# A Nanobody on a Chagasin-Like Domain: Reading the Interface Mutation by Mutation

The target is a proteinase inhibitor I42, chagasin domain-containing protein from *Streptomyces*; the binder is a nanobody. All structures and effects here were computed from modelled interfaces, and none was measured by experiment.

Target: MGGSVGEVRVSARDSLVRVRAGDDVVVELPENPSTGYRWEITGIEGLDVTGDDHTPAPPGPAGAELVGAGGTRVLRLRAEKAGEGRLELAYRRPWEAEGENEGEYALRVTVV

Starting binder: EVKLVESGGGLVQPGGSLRLSCAASGSLSIFSFLGWYRQTPGKQRDLVADISSGGTPVYGDSVKGRFTISRDNTKNTVYLQMNSLKPEDTAVYYCYGQGRVGTNYWGQGTQVTVSS

Computed backbone of the complex, before any changes:
Amino acid sequence: MGGSVGEVRVSARDSLVRVRAGDDVVVELPENPSTGYRWEITGIEGLDVTGDDHTPAPPGPAGAELVGAGGTRVLRLRAEKAGEGRLELAYRRPWEAEGENEGEYALRVTVV
Amino acid sequence: EVKLVESGGGLVQPGGSLRLSCAASGSLSIFSFLGWYRQTPGKQRDLVADISSGGTPVYGDSVKGRFTISRDNTKNTVYLQMNSLKPEDTAVYYCYGQGRVGTNYWGQGTQVTVSS
């Protein structure tokens, strides 16, 4: 198998990941922006954001749409150089003070 | 530094329509999300709508089906089409942009008043 560009997916439970230089790291976090809350990047180092979007919740059982259901924030990061990377996010409404985050996420990325 | 400037607010009767514009002084590509929040006196700001760089819209529950957000990258402008307006839509509407890292952008606000 060649050393092709890989894709490593992480979620709220993952705080550390090891990847090869040139790999993508795909961060998936729950997000319900209809309530005004968004994940905001508060720190990033050693990683480049190459994608940033929100995926709505899938349809409920039997294909029914779920009213008020949240979705997933999907961040795609590229780890270009070997070394240490980090990503820090806060889940908050944009007018609220930084110390009142509804949630926080931190990821360390070891890039080989 | 990019600035956001709103226009299109005003007085409208219930059931009427308005279109808000938010012009950015630079490229929209710096924003992960761009959109609108509103505030009535004595209350916190509420999400009205925003749209991602990929074109995915999100709406606040109270405006779903009545409001439509769109963006025009060639004019560096985001629009909010507001239909079937109700008195409870009366508020100051703020353009808001979430930059990629550590920077949030706010417009000055435009008043929308829905009253007979």

Numbering is sequential along each chain, not an antibody scheme.

The target offers a mixed surface. Its strands carry acidic residues (E40, D52, D53), basic ones (R38, R73) and a nonpolar patch (I41, I44, V49). Beside them, a loop presents R93, P94, W95 and E96. In the starting model, binder D50 forms a salt bridge with target R38, binder Y37 and W106 rest against P94 and W95, and binder G102 pairs backbone to backbone with I41. Binder S52 and T56 hydrogen-bond to D53.

Each round mutates the template, meaning the best design so far. A mutation is carried forward only if it is predicted to improve on that template.

## CDR3 and CDR1 over the strands

Binder Y96, in CDR3, lies against target P94. Could you give me your best estimate of whether Y to M at position 96 strengthens, weakens or preserves binding to the target?

It weakens binding, by this estimate, and the template stays as it was. The model does not place M96 reliably, so its contacts cannot be read. Methionine is nonpolar but has no aromatic ring, and losing the ring beside the proline is a plausible cause.

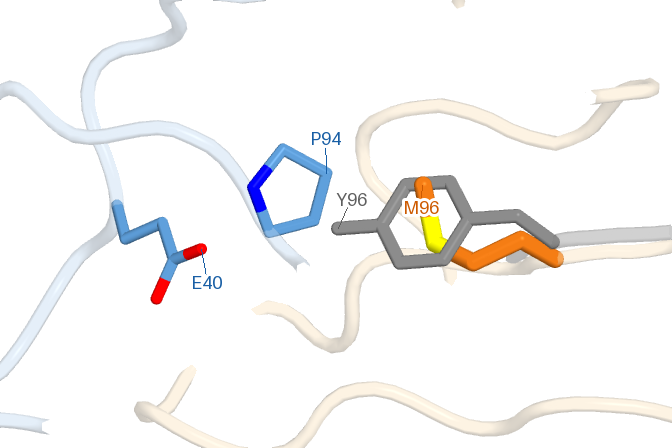
Close-up of Y96M, with the old side chain in gray, the new one in orange and target residues E40 and P94 in blue. Only one of the repeated predictions is pictured each time, with dashes for its possible hydrogen bonds; the description keeps to bonds found in a majority of the models.

Binder S32, in CDR1, touches target D52 and hydrogen-bonds to it. How does S to R at position 32 look for binding?

Unremarkable, with predicted binding about unchanged, so S32 stays. R32 forms a salt bridge with D52 and reaches I41 and V49. That looks like a richer set of contacts, and the contacts alone do not explain why it brings no predicted gain.

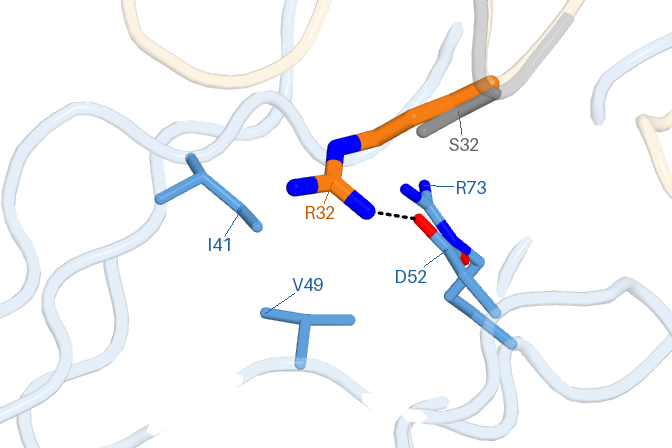
Close-up of S32R, with target residues I41, V49, D52 and R73.

Binder Q98, in CDR3, hydrogen-bonds to target R73. With respect to the target, does the Q98S variant of the binder bind more tightly than the template?

Yes, far more tightly, by prediction, and S98 joins the template. The shorter side chain gives up R73 and instead hydrogen-bonds to E40 and sits against it. Elsewhere, binder F33 gains contact with P94, while G102 loses its backbone pairing with I41. A small polar group probably fits better beside E40 than a long amide does.

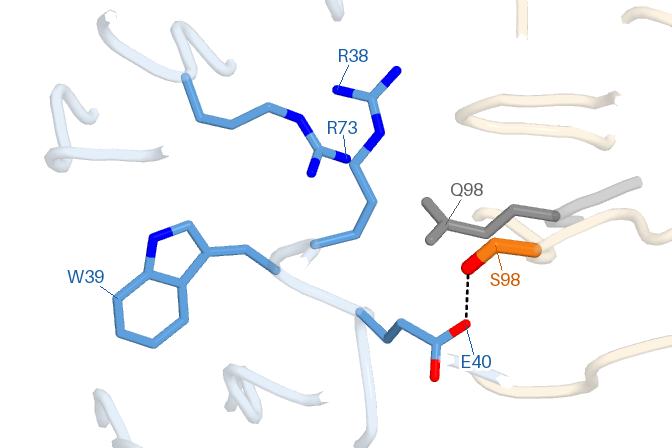
Close-up of Q98S, with target residues R38, W39, E40 and R73.

Binder R100, also in CDR3, lies against target V49. Is R to H at position 100 an upgrade?

Yes, a predicted upgrade, and H100 is carried forward. H100 keeps V49 and adds I41. Both are nonpolar, so a compact aromatic ring may suit them better than arginine's long charged chain.

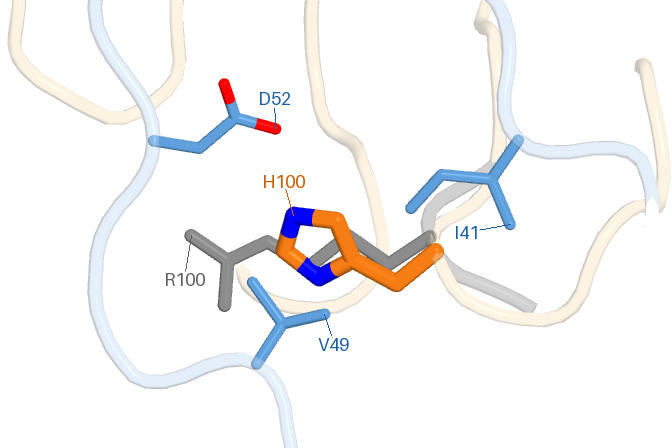
Close-up of R100H, with target residues I41, V49 and D52.

## Position 33 and its surroundings

This round pairs two mutations, F to R at position 33 and N to R at position 104. Binder F33, in CDR1, touches target R38, E40 and P94; binder N104, in CDR3, makes only slight contact with E40 and R92. Is the double variant a stronger binder than the template?

No, weaker, by prediction, and neither mutation is kept. R33 forms a salt bridge with D52 but sits near R38 and R73, which carry the same charge. R104 forms a salt bridge with E40 and hydrogen-bonds to the backbone of P94 and E96, though it lies close to R92. Crowded positive charge may contribute, but this round cannot say which mutation does the harm.

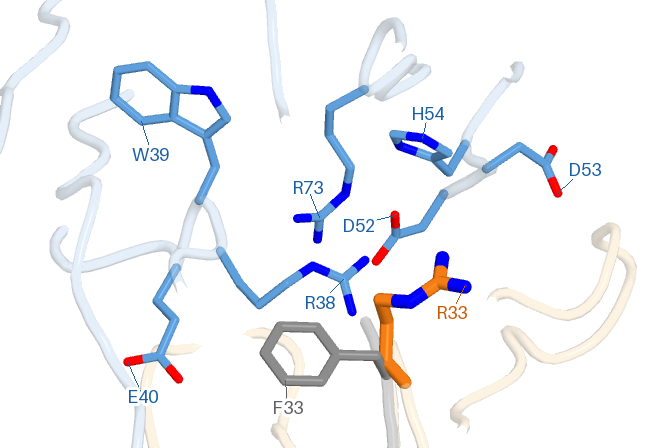
Close-up of F33R, with target residues R38, W39, E40, D52, D53, H54 and R73.

Now three mutations come together: F to I at position 33, S to R at position 52 and Y to F at position 96. In the template, F33 touches target R38, E40 and P94. S52, in CDR2, hydrogen-bonds to D53, and Y96 now hydrogen-bonds to E40 as well as resting on P94. Could you give me your best estimate of whether this trio strengthens, weakens or preserves binding to the target?

It weakens binding by a wide margin, by this estimate, and the template stands. I33 keeps only R38. R52 forms salt bridges with E31 and D52 but comes close to R73. F96 still reaches P94 but, lacking a hydroxyl, cannot hydrogen-bond to E40. Lost aromatic and polar contacts are a likely factor, though the blame cannot be divided among the three.

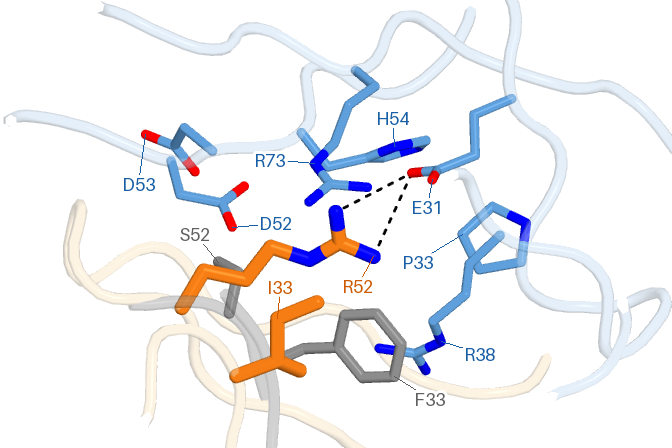
Close-up of S52R and F33I, with target residues E31, P33, R38, D52, D53, H54 and R73.

Next, position 33 is mutated alone. The template's F33 still touches target R38, E40 and P94. How does F to R at position 33 look for binding?

Poor; predicted binding deteriorates, and F33 remains. R33 again forms a salt bridge with D52, and hydrogen-bonds to its backbone, while sitting near R38 and R73. So the bridge to D52 is not enough by itself here. It probably fails to repay the lost ring contacts and the nearby like charges.

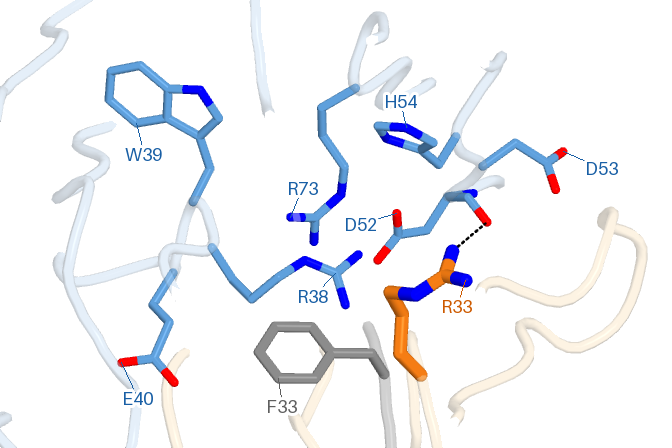
Close-up of F33R on its own, with target residues R38, W39, E40, D52, D53, H54 and R73.

## CDR2 along the acidic strand

Two mutations arrive together, S to F at position 32 and G to N at position 54. Binder S32 hydrogen-bonds to target D52, and binder G54, in CDR2, pairs with D52 backbone to backbone. With respect to the target, does this double variant bind more tightly than the template?

No; predicted binding is far weaker, and both mutations are dropped. The model places neither F32 nor N54 with confidence, so the contacts offer no explanation, and the two effects cannot be separated.

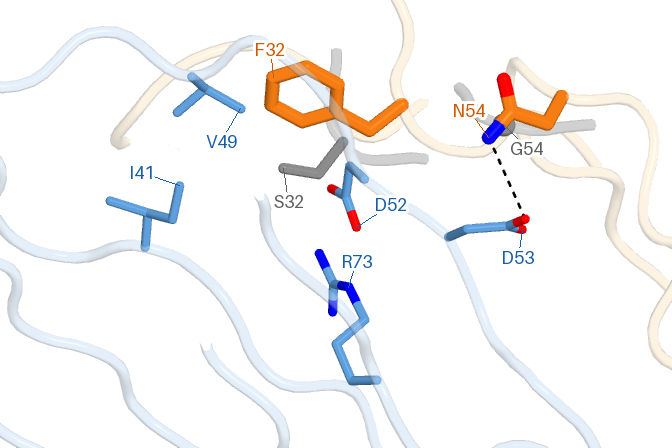
Close-up of S32F and G54N, with target residues I41, V49, D52, D53 and R73.

This round combines G to N at position 54, T to Y at position 56 and N to R at position 104. Binder G54 pairs with the backbone of target D52, T56 hydrogen-bonds to D53 and to the backbone of H54, and N104 has only light contact with E40 and R92. Is the triple mutation an upgrade?

Yes, a predicted upgrade, and all three enter the template. N54 touches D53, and Y56 trades its hydrogen bonds for contact with H54 and P56. R104 forms a salt bridge with E40, reaches P94 and E98, and hydrogen-bonds to the backbone of R93, P94 and E96, despite lying near R92. New aromatic surface and a charge matched to E40 may both help, but no single mutation can claim the gain.

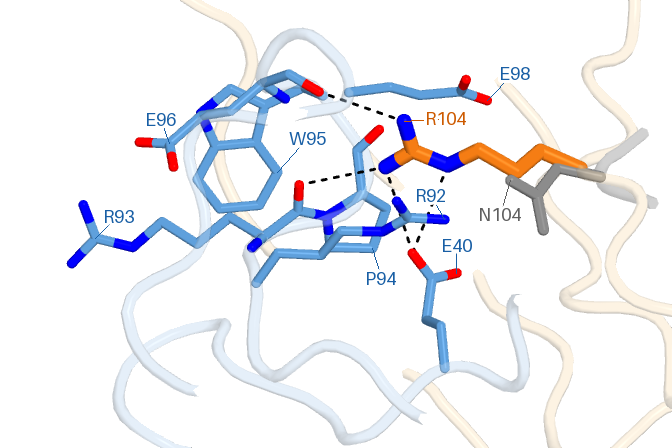
Close-up of N104R, with target residues E40, R92, R93, P94, W95, E96 and E98.

The template has changed around position 33, where F33 still touches target R38, E40 and P94. Is the F33R variant a stronger binder than this template?

No, it is predicted to be far weaker, and F33 stays. This time R33 lies against P33 and R38 and makes no contact with D52. Binder S98 also loses its contacts with E40. A positive charge beside R38, with no acidic partner, is a likely part of the problem.

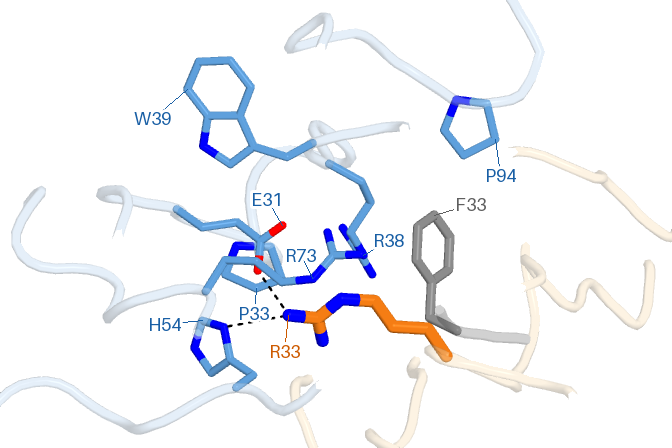
Close-up of F33R on the updated template, with target residues E31, P33, R38, W39, H54, R73 and P94.

## CDR3 beside E40, and the tip of CDR2

Binder S98 hydrogen-bonds to target E40 and sits against it. Could you give me your best estimate of whether S to N at position 98 strengthens, weakens or preserves binding to the target?

It weakens binding greatly, by this estimate, and S98 is retained. N98 still touches E40 but no longer hydrogen-bonds to it, and binder R104 loses contact with E98. Asparagine is bulkier than serine, and this spot probably has little room to spare.

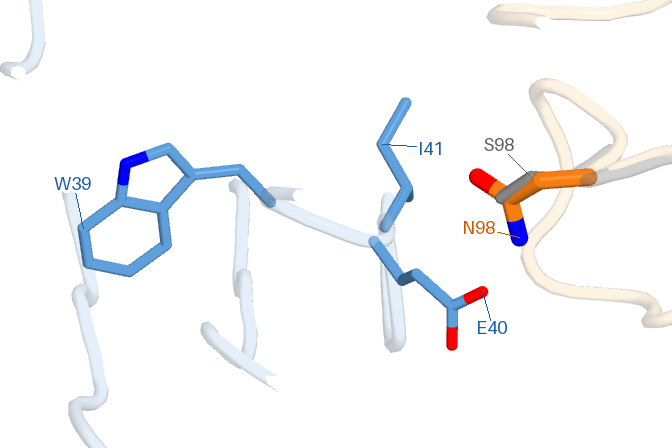
Close-up of S98N, with target residues W39, E40 and I41.

Two mutations are made here, N to P at position 54 and Y to N at position 96. Binder N54 touches target D53; binder Y96 hydrogen-bonds to E40 and rests on P94. How does the pair look for binding?

Poor; predicted binding deteriorates badly, and the template is unchanged. Neither new side chain is placed reliably. N96 has no ring to set against P94, which may matter, but the share owed to P54 is unknown.

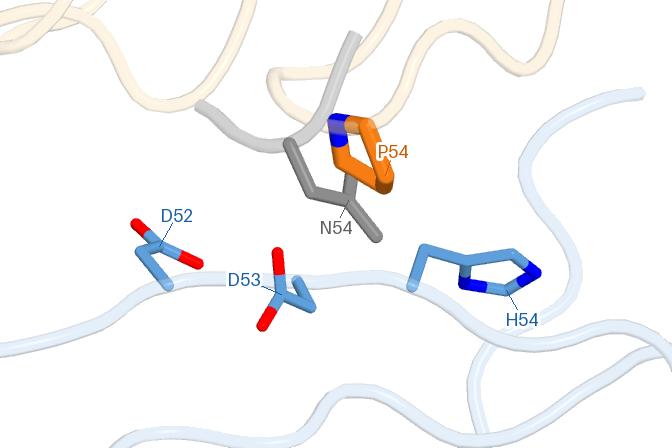
Close-up of N54P, with target residues D52, D53 and H54.

Binder Y56, in CDR2, lies against target H54 and P56. With respect to the target, does the Y56N variant bind more tightly than the template?

No; binding is predicted to be far weaker, and Y56 stays. N56 hydrogen-bonds to D53 but leaves H54 and P56. The whole binder also shifts in the model, and F33 moves off E40 and P94. The likely lesson is that one polar contact does not replace the surface of an aromatic ring.

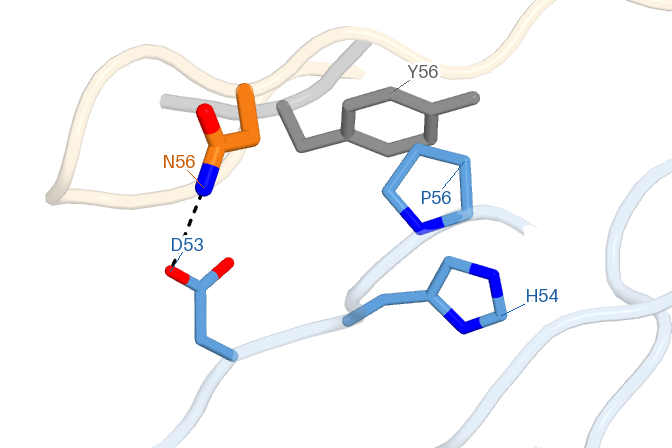
Close-up of Y56N, with target residues D53, H54 and P56.

## CDR1 and CDR2 together, then back to CDR3

Here F to R at position 33 is joined by V to Y at position 58. Binder F33 touches target R38, E40 and P94; binder V58, in CDR2, touches P33 and S34. Is the double mutation an upgrade?

Yes, a predicted upgrade, and both mutations are carried forward. R33 forms a salt bridge with D52 and hydrogen-bonds to its backbone, though R38 and R73 are still near. Y58 spans P33, R38 and H54, and the binder's pose shifts. R33 alone did poorly on this same template, so the partner matters. Y58's larger aromatic surface may offset what F33 gave up, but Y58 has not been tested alone.

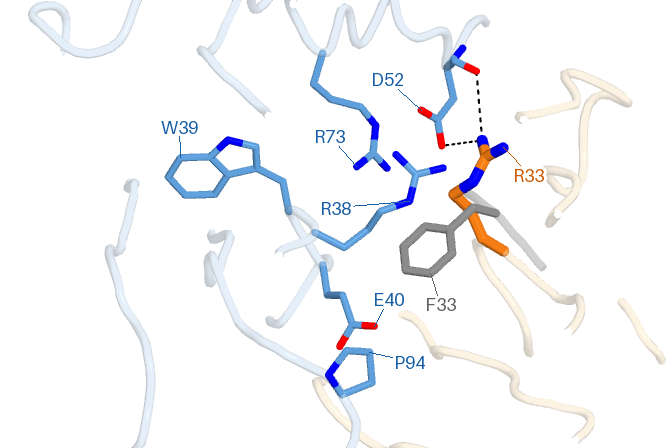
Close-up of F33R from the double mutation, with target residues R38, W39, E40, D52, R73 and P94.

Three mutations are combined: S to F at position 32, S to G at position 52 and G to D at position 99. In the shifted pose, binder S32 and G99 each only graze target I41, while S52 touches D52. Is the triple variant a stronger binder than the template?

No, about equivalent, by prediction, so the template stays. F32 spreads over E40, I41, V49, D52 and L75. G52 has no steady contact, and D99 still only grazes I41. Meanwhile R33 loses its hydrogen bond to the backbone of D52, and S98 loses contact with E40. Gains and losses may simply cancel.

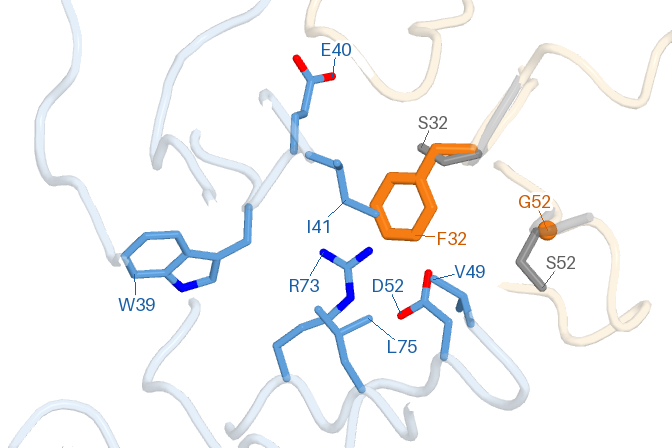
Close-up of S32F and S52G, with target residues W39, E40, I41, V49, D52, R73 and L75.

The same CDR1 position is now mutated alone; S32 only grazes target I41. Could you give me your best estimate of whether S to F at position 32 strengthens, weakens or preserves binding to the target?

It roughly preserves binding, by this estimate, and S32 is kept. F32 covers I41 and V49, a sensible nonpolar match, but S98 again loses contact with E40. That loss may cancel the benefit.

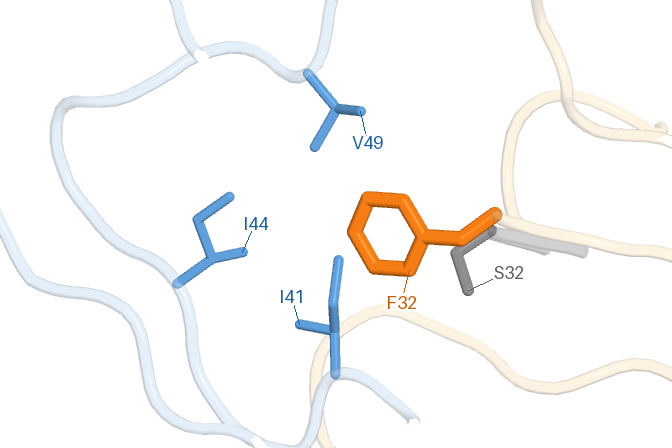
Close-up of S32F on its own, with target residues I41, I44 and V49.

Binder Y96 hydrogen-bonds to target E40 and rests against both E40 and P94. How does Y to R at position 96 look for binding?

Poor; predicted binding deteriorates severely, and Y96 stays. R96 forms a salt bridge with E40 and still touches P94, so opposite charge alone does not rescue the position. The missing aromatic ring is the likeliest loss.

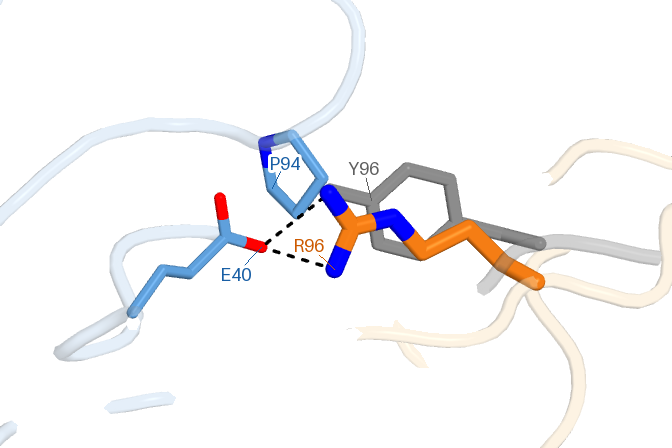
Close-up of Y96R, with target residues E40 and P94.

## The whole interface

The overall best design is the template that gained R33 and Y58. It differs from the starting binder by F33R, G54N, T56Y, V58Y, Q98S, R100H and N104R, and it is predicted to bind far better than the start.

Final binder: EVKLVESGGGLVQPGGSLRLSCAASGSLSIFSRLGWYRQTPGKQRDLVADISSNGYPYYGDSVKGRFTISRDNTKNTVYLQMNSLKPEDTAVYYCYGSGHVGTRYWGQGTQVTVSS

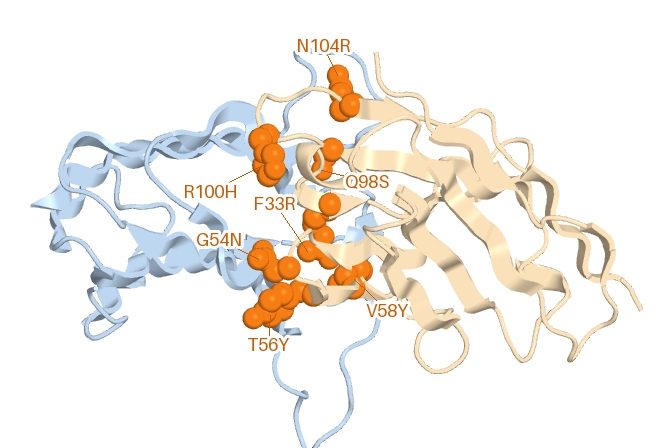
The whole final complex, with the target in pale blue, the binder in pale orange and the side chains that differ from the start as orange spheres.

What does this target want from a binder? These are the features the predictions favor.

Beside E40 and P94, keep tyrosine at position 96: it offers both a ring and a hydroxyl. Methionine and arginine each fared worse alone, and phenylalanine and asparagine appeared only in losing combinations. At position 98, keep serine, since both larger amides, glutamine and asparagine, are predicted to be much weaker. At position 100, histidine is favored over arginine against I41 and V49.

Along CDR2, aromatic side chains suit positions 56 and 58. Replacing Y56 with asparagine is costly, while Y58 is supported only in company with R33. N54 and R104 arrived in a winning group, so their own shares are unknown; R104 does have acidic neighbours, contacting E98 in the final model.

Treat position 33 as dependent on its surroundings. Arginine can pair with D52, but it is favored only alongside Y58, and R38 and R73 are always a risk nearby. Position 32 is tolerant: arginine and phenylalanine each leave predicted binding about level when tested alone.

Finally, keep the shared foundation: D50 opposite R38, and Y37 and W106 against P94 and W95. These were never mutated, so their importance is inferred from contacts alone. Above all, avoid trading a well-placed ring for a lone charge or hydrogen bond, and avoid adding positive charge near R38 and R73 without an acidic partner and supporting contacts.